Target: methylated-DNA–protein-cysteine methyltransferase from Streblomastix strix (possibly one domain of it): MKKYAVFDTPIGKLTAEEDNGSITKLRCVDNSGIIESNTQLFDRLRVWLADYFAGKKSTDNIPVKPSGTEFQLEVWDQLQQIKYGETKTYGEIAKNIAKKRGIDKMSAQAVGQASNRNPIALLIPCHRMVGADGIGGYGHGNSGIESKRTLLKLEGHSNL

Starting design, a nanobody: QVQLVESGGGLVQAGGSLRLSCAASGRTSGLLAMGWFRQAPGKEREFVAAIYLKLGTTYYADSVKGRFTISRDNAKNTVYLQMNSLKPEDTAVYYCAANSLIASSLESPSEYNYWGQGTQVTVSS

Predicted structure:
Amino acid sequence: MKKYAVFDTPIGKLTAEEDNGSITKLRCVDNSGIIESNTQLFDRLRVWLADYFAGKKSTDNIPVKPSGTEFQLEVWDQLQQIKYGETKTYGEIAKNIAKKRGIDKMSAQAVGQASNRNPIALLIPCHRMVGADGIGGYGHGNSGIESKRTLLKLEGHSNL
Amino acid sequence: QVQLVESGGGLVQAGGSLRLSCAASGRTSGLLAMGWFRQAPGKEREFVAAIYLKLGTTYYADSVKGRFTISRDNAKNTVYLQMNSLKPEDTAVYYCAANSLIASSLESPSEYNYWGQGTQVTVSS
């Protein structure tokens, strides 16, 4: 059975979804009518979020299980490899996927579209993927790009 | 263990201004947010304003928006509440609060695990 919790964060109220011991969604959506549950996984997530927004690198390995197309899952797996305080460009991620698939080229635009569909903000760190010339888009938080800028600043990146 | 010490309260005429301070000491590195609550005689403690310390994101009760400003000086581990255009309805004991966990709402007093002793603000008409 799916369970839900709401967390007030600097990038907005995030609704978490848990299923079978994994986080399946963490995003800024309408939470009216949601019945919240207390679970040990949500307690771990609450600590993880508190540490993150206090500017600490959290060490807890919160289990995630996103649903999506095979390509989306591949992009989100690449995003999970980007360490706290680091960034990768859309093109770098596209190049990695093309290399793994044994093809010449992968669309950076398609990578960006898959990243914008990331169902699990922060834990799948799509905010760490940026454009070659600037910050790029972001599909989470109250103010999209401003939320992304906030997260990058928190991780030590000034003025992206 | 975190200790919070408020200062800056007092008596002021309606329309006047006061600046409250709250200095945090002890194990402050884990604090996430700080805020101000107030309690008038015979009433429940109500939310005034809050700030996330690292990022500076702020929240205000509707009754104080545009008149009160919360800010922080992280080097001094201090949070300020600038109160302008004060009204008799603002008369209360003002409490500083802090937490180290993500809340469902920063407006709820139950979400804060550290509290100051309070400072009296009295606005005369």
């Amino acid at each position: 059975m799916k369970k839900y919790a709401v967390f007030d964060t600097p990038i907005g109220k995030l609704t978490a979804e848990e299923d079978n011991g994994s986080i399946t969604k963490l995003r800024c959506v309408d939470n009216s009518g949601i019945i919240e549950s207390n679970t040990q996984l949500f307690d771990r997530l609450r600590v993880w979020l508190a540490d993150y927004f206090a500017g600490k690198k959290s060490t807890d390995n919160i289990p995630v299980k996103p649903s999506g197309t095979e390509f989306q899952l591949e992009v989100w797996d690449q995003l999970q490899q980007i360490k706290y305080g680091e960034t990768k460009t859309y093109g770098e991620i596209a190049k990695n996927i093309a290399k793994k698939r044994g093809i010449d080229k992968m669309s950076a635009q398609a990578v960006g579209q898959a990243s914008n569909r990331n169902p699990i903000a922060l834990l799948i760190p799509c905010h760490r993927m940026v454009g070659a010339d600037g910050i790029g888009g972001y599909g989470h938080g109250n103010s999209g790009i401003e939320s992304k800028r906030t997260l990058l600043k928190l991780e030590g990146h000034s003025n992206l | 263990q975190v200790q919070l010490v408020e200062s800056g309260g007092g008596l002021v005429q309606a329309g006047g201004s006061l600046r409250l301070s709250c200095a945090a000491s002890g194990r402050t590195s884990g604090l996430l947010a700080m805020g101000w609550f107030r309690q008038a005689p015979g009433k429940e403690r109500e939310f005034v304003a809050a700030i996330y310390l690292k990022l500076g994101t702020t929240y205000y009760a509707d009754s104080v928006k545009g008149r009160f400003t919360i800010s922080r000086d992280n080097a001094k581990n201090t949070v300020y509440l600038q109160m302008n255009s004060l009204k008799p309805e603002d008369t209360a004991v003002y409490y500083c609060a802090a937490n180290s966990l993500i809340a469902s709402s920063l407006e709820s007093p139950s979400e804060y695990n550290y509290w100051g002793q309070g400072t009296q603000v009295t606005v005369s008409s």

Everything below was judged from predicted structures of the complex and how their modelled interfaces scored; nothing was measured, and whether any of these designs really binds is unknown.

### Step 1: L32H

This swap changed the binder's CDR1 residue 32 from leucine to histidine (numbering simply runs along each chain as shown). It was expected to reduce affinity, so the starting design remained the current lead. In that lead, L32 sat against A50, F53 and A54, a greasy patch on one of the target's helices. With H32 the model no longer settled on a reliable placement, so no new contacts can be read. A likely reason is polarity: histidine is a poorer match than leucine for a patch made of two alanines and a phenylalanine.

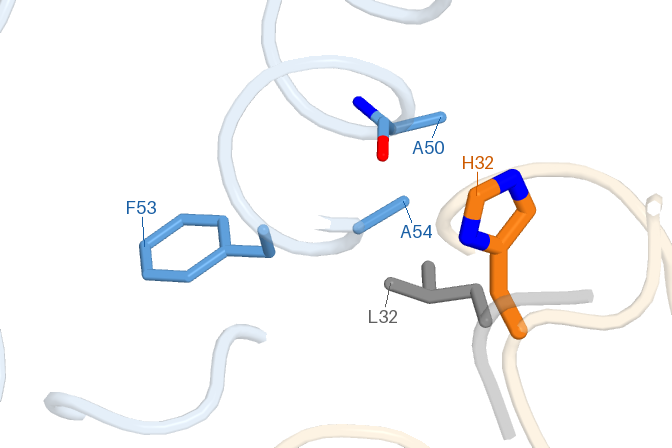
Close-up of L32H, with the old side chain in gray, the new one in orange and target residues A50, F53 and A54 in blue. Dashes in these pictures mark polar contacts in a single prediction; the description keeps to bonds found in a majority of the models.

### Step 2: Y52N + K54V

Both swaps fell in CDR2. Together they made the design less likely to bind, by the model, and the lead did not change. Y52 had done two jobs: its side chain hydrogen-bonded to the backbone of the target's D8, and its ring packed against T9 and P10 in the loop that follows. K54 had lain along A54, G55 and L154. Neither N52 nor V54 came with a trustworthy pose. Asparagine is polar but has no ring to lay on a proline, which may have hurt, though this pair alone can't say which swap did the damage.

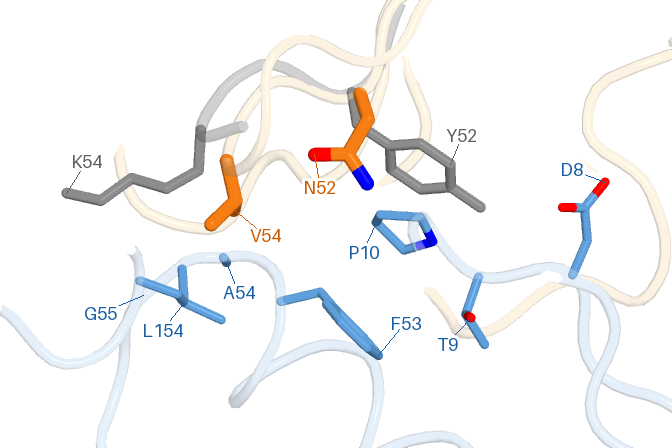
Close-up of Y52N and K54V, the variant laid onto the earlier design's pose, with target residues D8, T9, P10, F53, A54, G55 and L154.

### Step 3: L32Y

Here CDR1 position 32 went from leucine to tyrosine. The variant underperformed the current lead in silico and was not carried forward. L32's contacts with A50, F53 and A54 were again the ones at stake, and again the model offered no dependable pose to replace them. Tyrosine is aromatic, but it is also bulkier than leucine and carries a hydroxyl. Either trait could be unwelcome against this small, nonpolar patch.

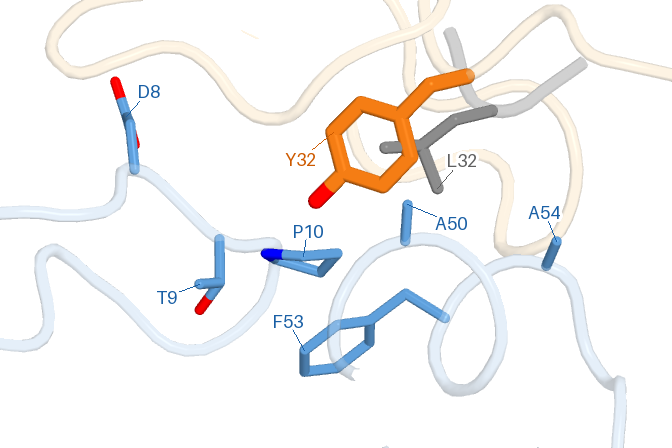
Close-up of L32Y, with target residues D8, T9, P10, A50, F53 and A54.

### Step 4: G30W + K54V

This step paired a CDR1 swap with a CDR2 swap. Predicted affinity was essentially unchanged, and the lead stayed as it was. G30 had only grazed the target's K56, whereas W30 packed against it. V54 kept the contact with A54 but lost those with G55 and L154, as expected of a shorter side chain. Y52, itself untouched, gained a hydrogen bond to D8. Gains and losses may have offset each other, but the pair doesn't reveal what either swap does alone. It does show that V54 can sit in a readable pose when Y52 is left in place.

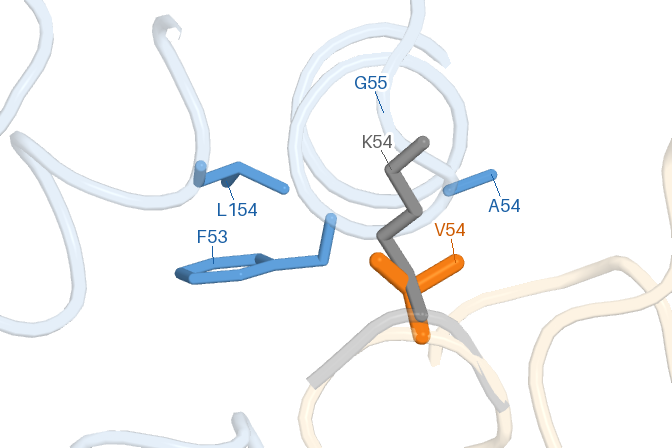
Close-up of K54V, with target residues F53, A54, G55 and L154.

### Step 5: Y52I + A103R

One swap was in CDR2, the other in CDR3. The pair was expected to reduce affinity, and the lead was kept. Y52 brought its hydrogen bond to the D8 backbone and its packing on T9 and P10. A103 paired backbone to backbone with D8, which sits on a target strand. After the swaps, neither position had a pose worth reading. Isoleucine is greasy enough to touch a proline, but it cannot make tyrosine's side-chain hydrogen bond, so that loss may have contributed. The part played by R103 is unresolved.

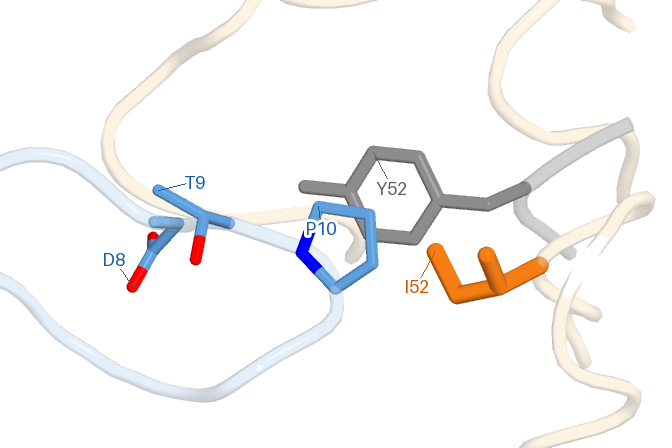
Close-up of Y52I, with target residues D8, T9 and P10.

### Step 6: L32K + A103M

Lysine replaced leucine in CDR1, and methionine replaced alanine in CDR3. By the model, this design was less likely to bind than the current lead, which therefore stood. The contacts at risk were L32's packing on A50, F53 and A54, and A103's backbone pairing with D8; neither could be traced with any confidence afterwards. A charged lysine facing a nonpolar helix patch is a plausible culprit, but M103 came along with it and can't be cleared.

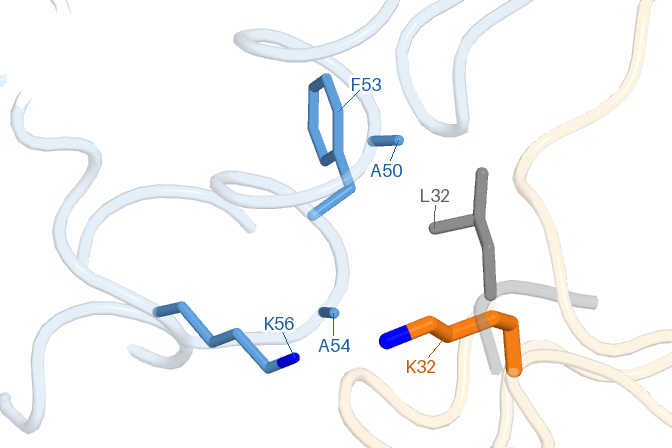
Close-up of L32K, with target residues A50, F53, A54 and K56.

### Step 7: Y52N

This was the CDR2 swap from step 2, now without K54V. It underperformed in silico, and the lead was retained. Y52's hydrogen bond to the D8 backbone and its packing on T9 and P10 had no reliable counterpart in the N52 model. Because the swap was alone this time, it shows that Y52N is enough by itself to lower the prediction. The missing aromatic ring is the simplest explanation.

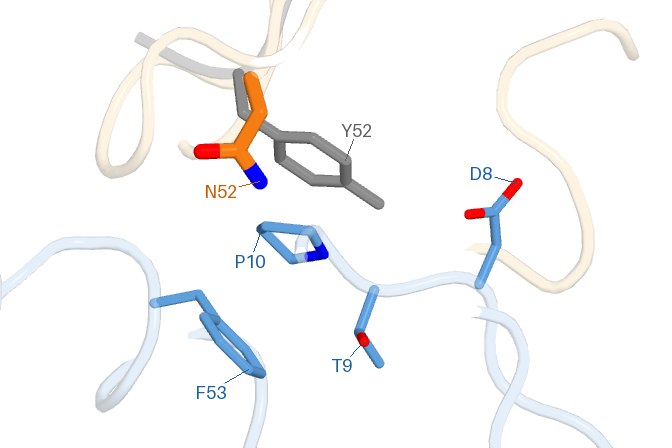
Close-up of Y52N, the variant laid onto the earlier design's pose, with target residues D8, T9, P10 and F53.

### Step 8: L106K

In CDR3, leucine 106 became lysine. The swap was expected to enhance affinity by a wide margin, and L106K became the current lead. L106 had hardly touched the target's D8. K106 formed a salt bridge with it, packed on it, and hydrogen-bonded to it through its own backbone. Nearby, the backbone of I102 picked up a hydrogen bond to R46. There were costs too: K54 lost L154, T57 lost P10, and Y59 lost its hydrogen bond to the T9 backbone. The likely driver is charge, with a positive side chain now meeting an acidic residue where leucine had nothing to offer it.

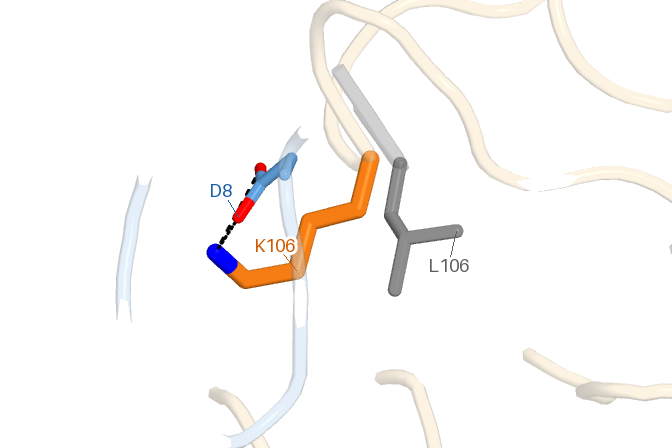
Close-up of L106K, with target residue D8.

### Step 9: A103Y

With L106K in place, alanine 103 in CDR3 was changed to tyrosine. This outperformed the lead in silico, a plain gain though not a huge one, and A103Y was carried forward. Y103 kept the backbone pairing with D8 and added packing on R46, a helix residue that A103 had not reached. Next door, L101 now packed on R46 and V47, and I102 on D8. In exchange, Y52 lost T9, and S104 lost its hydrogen bond to the V6 backbone. The larger side chain probably helped by covering more of the target without giving up the backbone pairing.

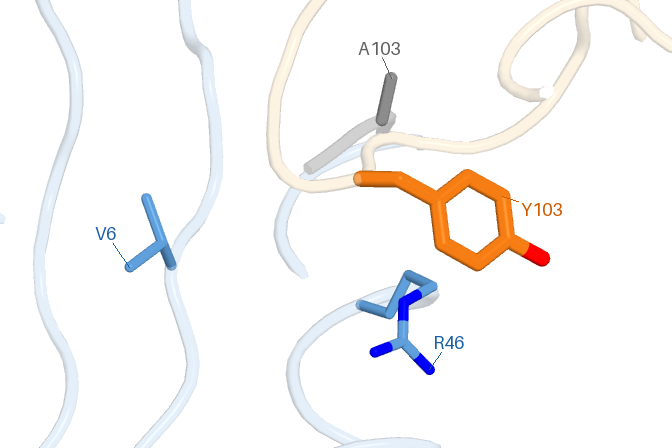
Close-up of A103Y, with target residues V6 and R46.

### Step 10: L55S

This CDR2 swap put serine in place of leucine 55. It was expected to reduce affinity sharply, and the lead did not move. L55 had packed on P10, T150 and L154, bridging a loop and a helix of the target. No confident arrangement came back for S55. Serine is both smaller and more polar than leucine, so it was probably unable to fill the same greasy spot.

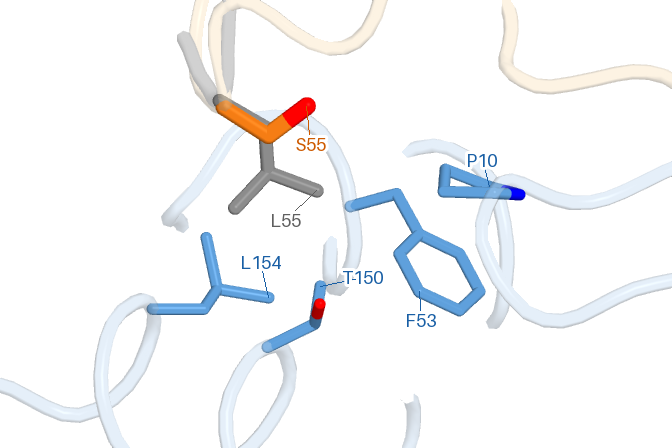
Close-up of L55S, the variant laid onto the earlier design's pose, with target residues P10, F53, T150 and L154.

### Step 11: G30A

Glycine 30 in CDR1 became alanine. The model saw no real difference, so the lead stayed put. G30 had only brushed K56, and A30 made no lasting contact with the target at all. With so little at stake before or after, a flat result is unsurprising.

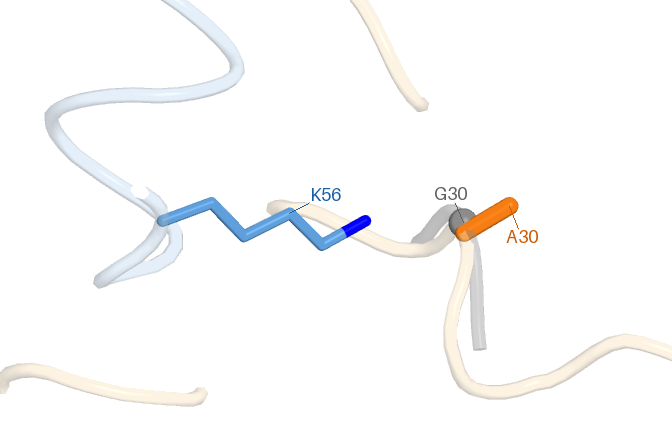
Close-up of G30A, with target residue K56.

### Step 12: Y52N

The same CDR2 swap as in step 7 was now made on the improved lead. It was much less likely to bind, by the model, and was dropped. In this lead, Y52 hydrogen-bonded to the backbone of D8 and packed on P10. The N52 model again lacked a placement that could be trusted. The gains in CDR3 evidently did not make up for losing this tyrosine, and its ring remains the likeliest missing piece.

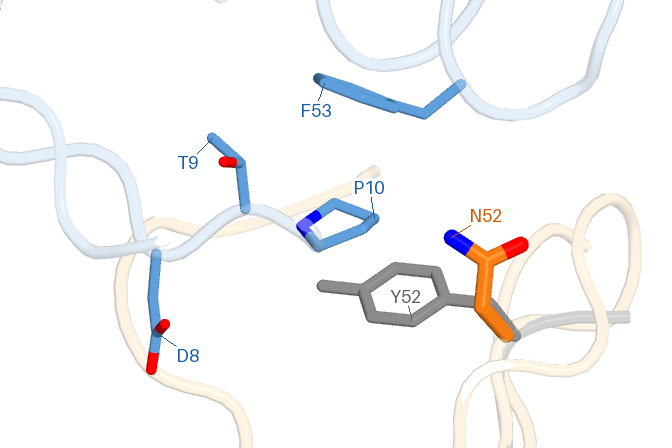
Close-up of Y52N, the variant laid onto the earlier design's pose, with target residues D8, T9, P10 and F53.

### Step 13: Y52D

Aspartate took the place of the same tyrosine. Predicted affinity fell heavily, and the lead was unchanged. The contacts at stake were again the D8 backbone hydrogen bond and the packing on P10, and no believable pose showed what D52 did instead. Aspartate lacks the ring, as asparagine does, and it also adds a negative charge close to the target's own acidic D8.

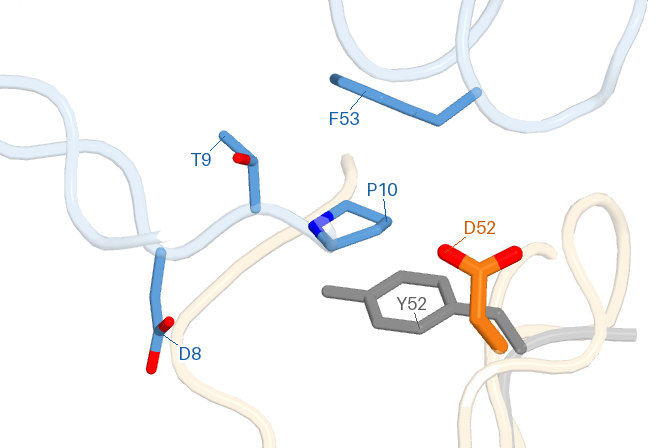
Close-up of Y52D, the variant laid onto the earlier design's pose, with target residues D8, T9, P10 and F53.

### Step 14: S29Y + S104R

One swap was in CDR1, the other in CDR3. Together they were expected to enhance affinity, a clear improvement, and both were carried into the new lead. S29 had made a backbone hydrogen bond to K56, while Y29 only skimmed that residue. S104 had packed on V6. R104 instead packed on F7 and R46, formed a salt bridge with E36, and hydrogen-bonded to N38 and to the backbone of S37. Elsewhere, Y52 regained T9, K54 regained L154 and L55 regained F53, while K54 lost G55, I102 lost D8 and Y103 lost its packing on R46. The new contacts point to R104, whose positive charge suits E36, but the two swaps were never separated.

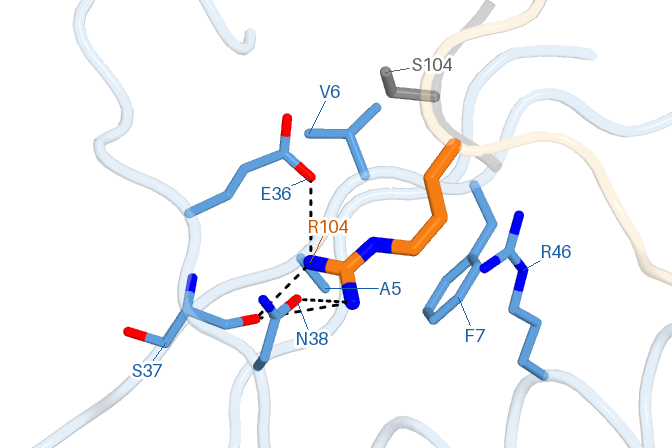
Close-up of S104R, with target residues A5, V6, F7, E36, S37, N38 and R46.

### Step 15: I102Q

Isoleucine 102 in CDR3 was changed to glutamine. The variant fell far behind the lead in silico and went no further. I102 had packed on F7, T9, R46, L49 and F53, and its backbone had hydrogen-bonded to R46. None of this could be read with confidence once Q102 was in place. Polarity is the probable problem, since much of what surrounds this residue is greasy.

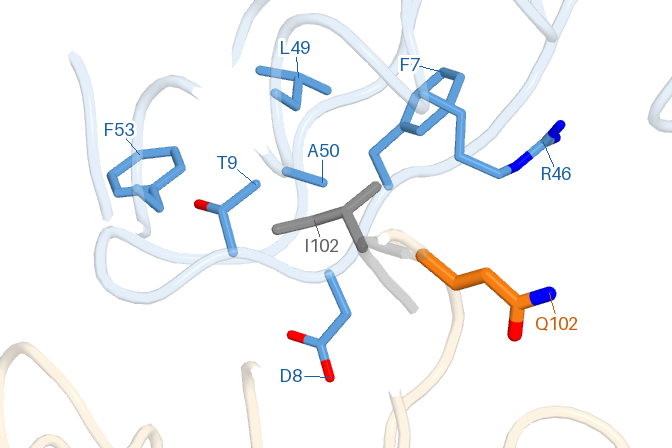
Close-up of I102Q, with target residues F7, D8, T9, R46, L49, A50 and F53.

### Step 16: G30P + Y59R

This step joined a CDR1 swap to one in CDR2. It was expected to reduce affinity strongly, and the lead held. P30 made no steady contact, where G30 had only grazed K56. Y59 had hydrogen-bonded to D8 and to the T9 backbone while packing on D8; R59 kept hold of D8 through a salt bridge but lost the rest. I102 also lost F53, although K106 was no longer crowded by the like-charged K13. One salt bridge may not have repaid tyrosine's mix of contacts, but a contribution from P30 can't be excluded.

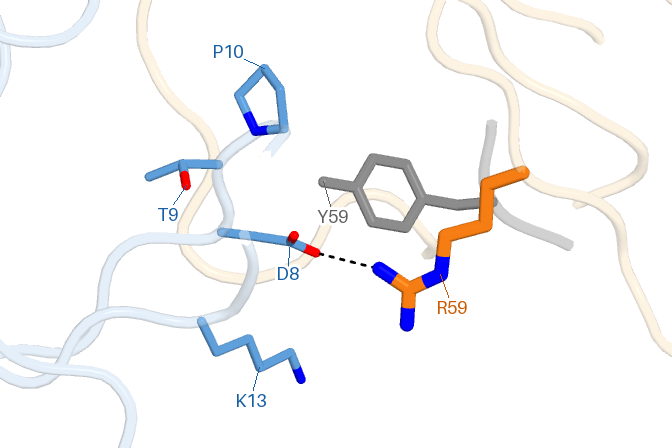
Close-up of Y59R, with target residues D8, T9, P10 and K13.

### Step 17: L32S + Y103R

Serine replaced leucine in CDR1, and arginine replaced tyrosine in CDR3. The pair was much less likely to bind, by the model, and was not adopted. L32 had packed on A50, F53 and A54, and Y103 had paired with D8 backbone to backbone. Neither S32 nor R103 had a dependable pose. Serine is small and polar, a poor stand-in for leucine on that patch, but R103 may share the blame.

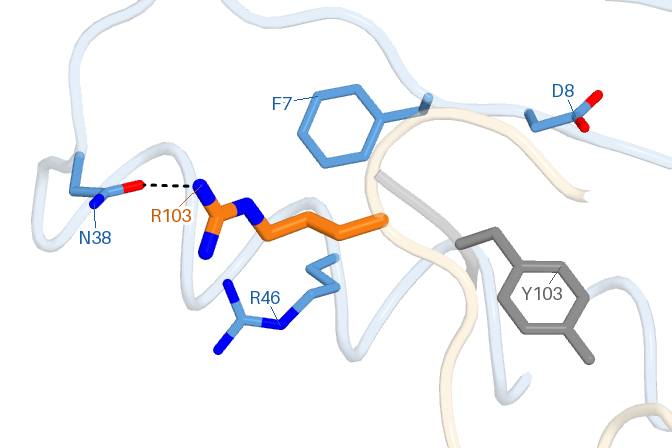
Close-up of Y103R, with target residues F7, D8, N38 and R46.

### The overall best and what this target wants

The best design overall was the lead from step 14, which is the starting nanobody plus S29Y, A103Y, S104R and L106K. By the model, it is far more likely to bind than the start. Its sequence: QVQLVESGGGLVQAGGSLRLSCAASGRTYGLLAMGWFRQAPGKEREFVAAIYLKLGTTYYADSVKGRFTISRDNAKNTVYLQMNSLKPEDTAVYYCAANSLIYRSKESPSEYNYWGQGTQVTVSS

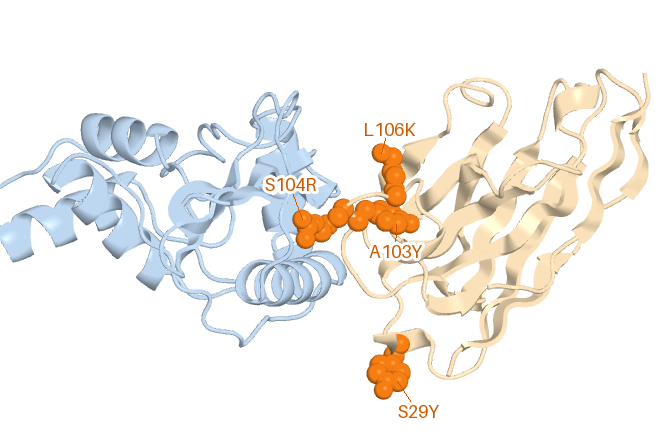
The whole final complex, with the target in pale blue, the binder in pale orange and the side chains that differ from the start as orange spheres.

The predictions favor greasy side chains against the target's helices. Position 55 wants leucine or something similar against P10, F53, T150 and L154, and position 102 wants isoleucine or similar among F7, L49 and F53. A small polar serine at 55 and a polar glutamine at 102 each fared far worse on their own. Position 32 favors leucine over A50, F53 and A54. Histidine and tyrosine failed there alone, while lysine and serine failed only in pairs.

Around D8, T9 and P10, position 52 favors tyrosine, which offers a ring and a hydrogen bond in one side chain. Asparagine and aspartate both lost out alone, and isoleucine did so in a pair. Tyrosine also looks worth keeping at 59, though its only test came alongside G30P.

Charge appears to pay where it meets its opposite. K106 facing D8 gave the largest single predicted gain, even with K13 close by. R104 facing E36 looks useful too, with the caveat that it arrived with S29Y. At 103, tyrosine improved on alanine while keeping the backbone pairing with D8; arginine and methionine appeared there only in losing pairs, so their own effect is unknown.

Position 30 seems to matter little: alanine changed nothing, and tryptophan was neutral alongside K54V. That same pair hints that 54 is tolerant, but doesn't prove it. The main things to avoid are polar side chains on the greasy helix patches and the loss of the tyrosine at 52.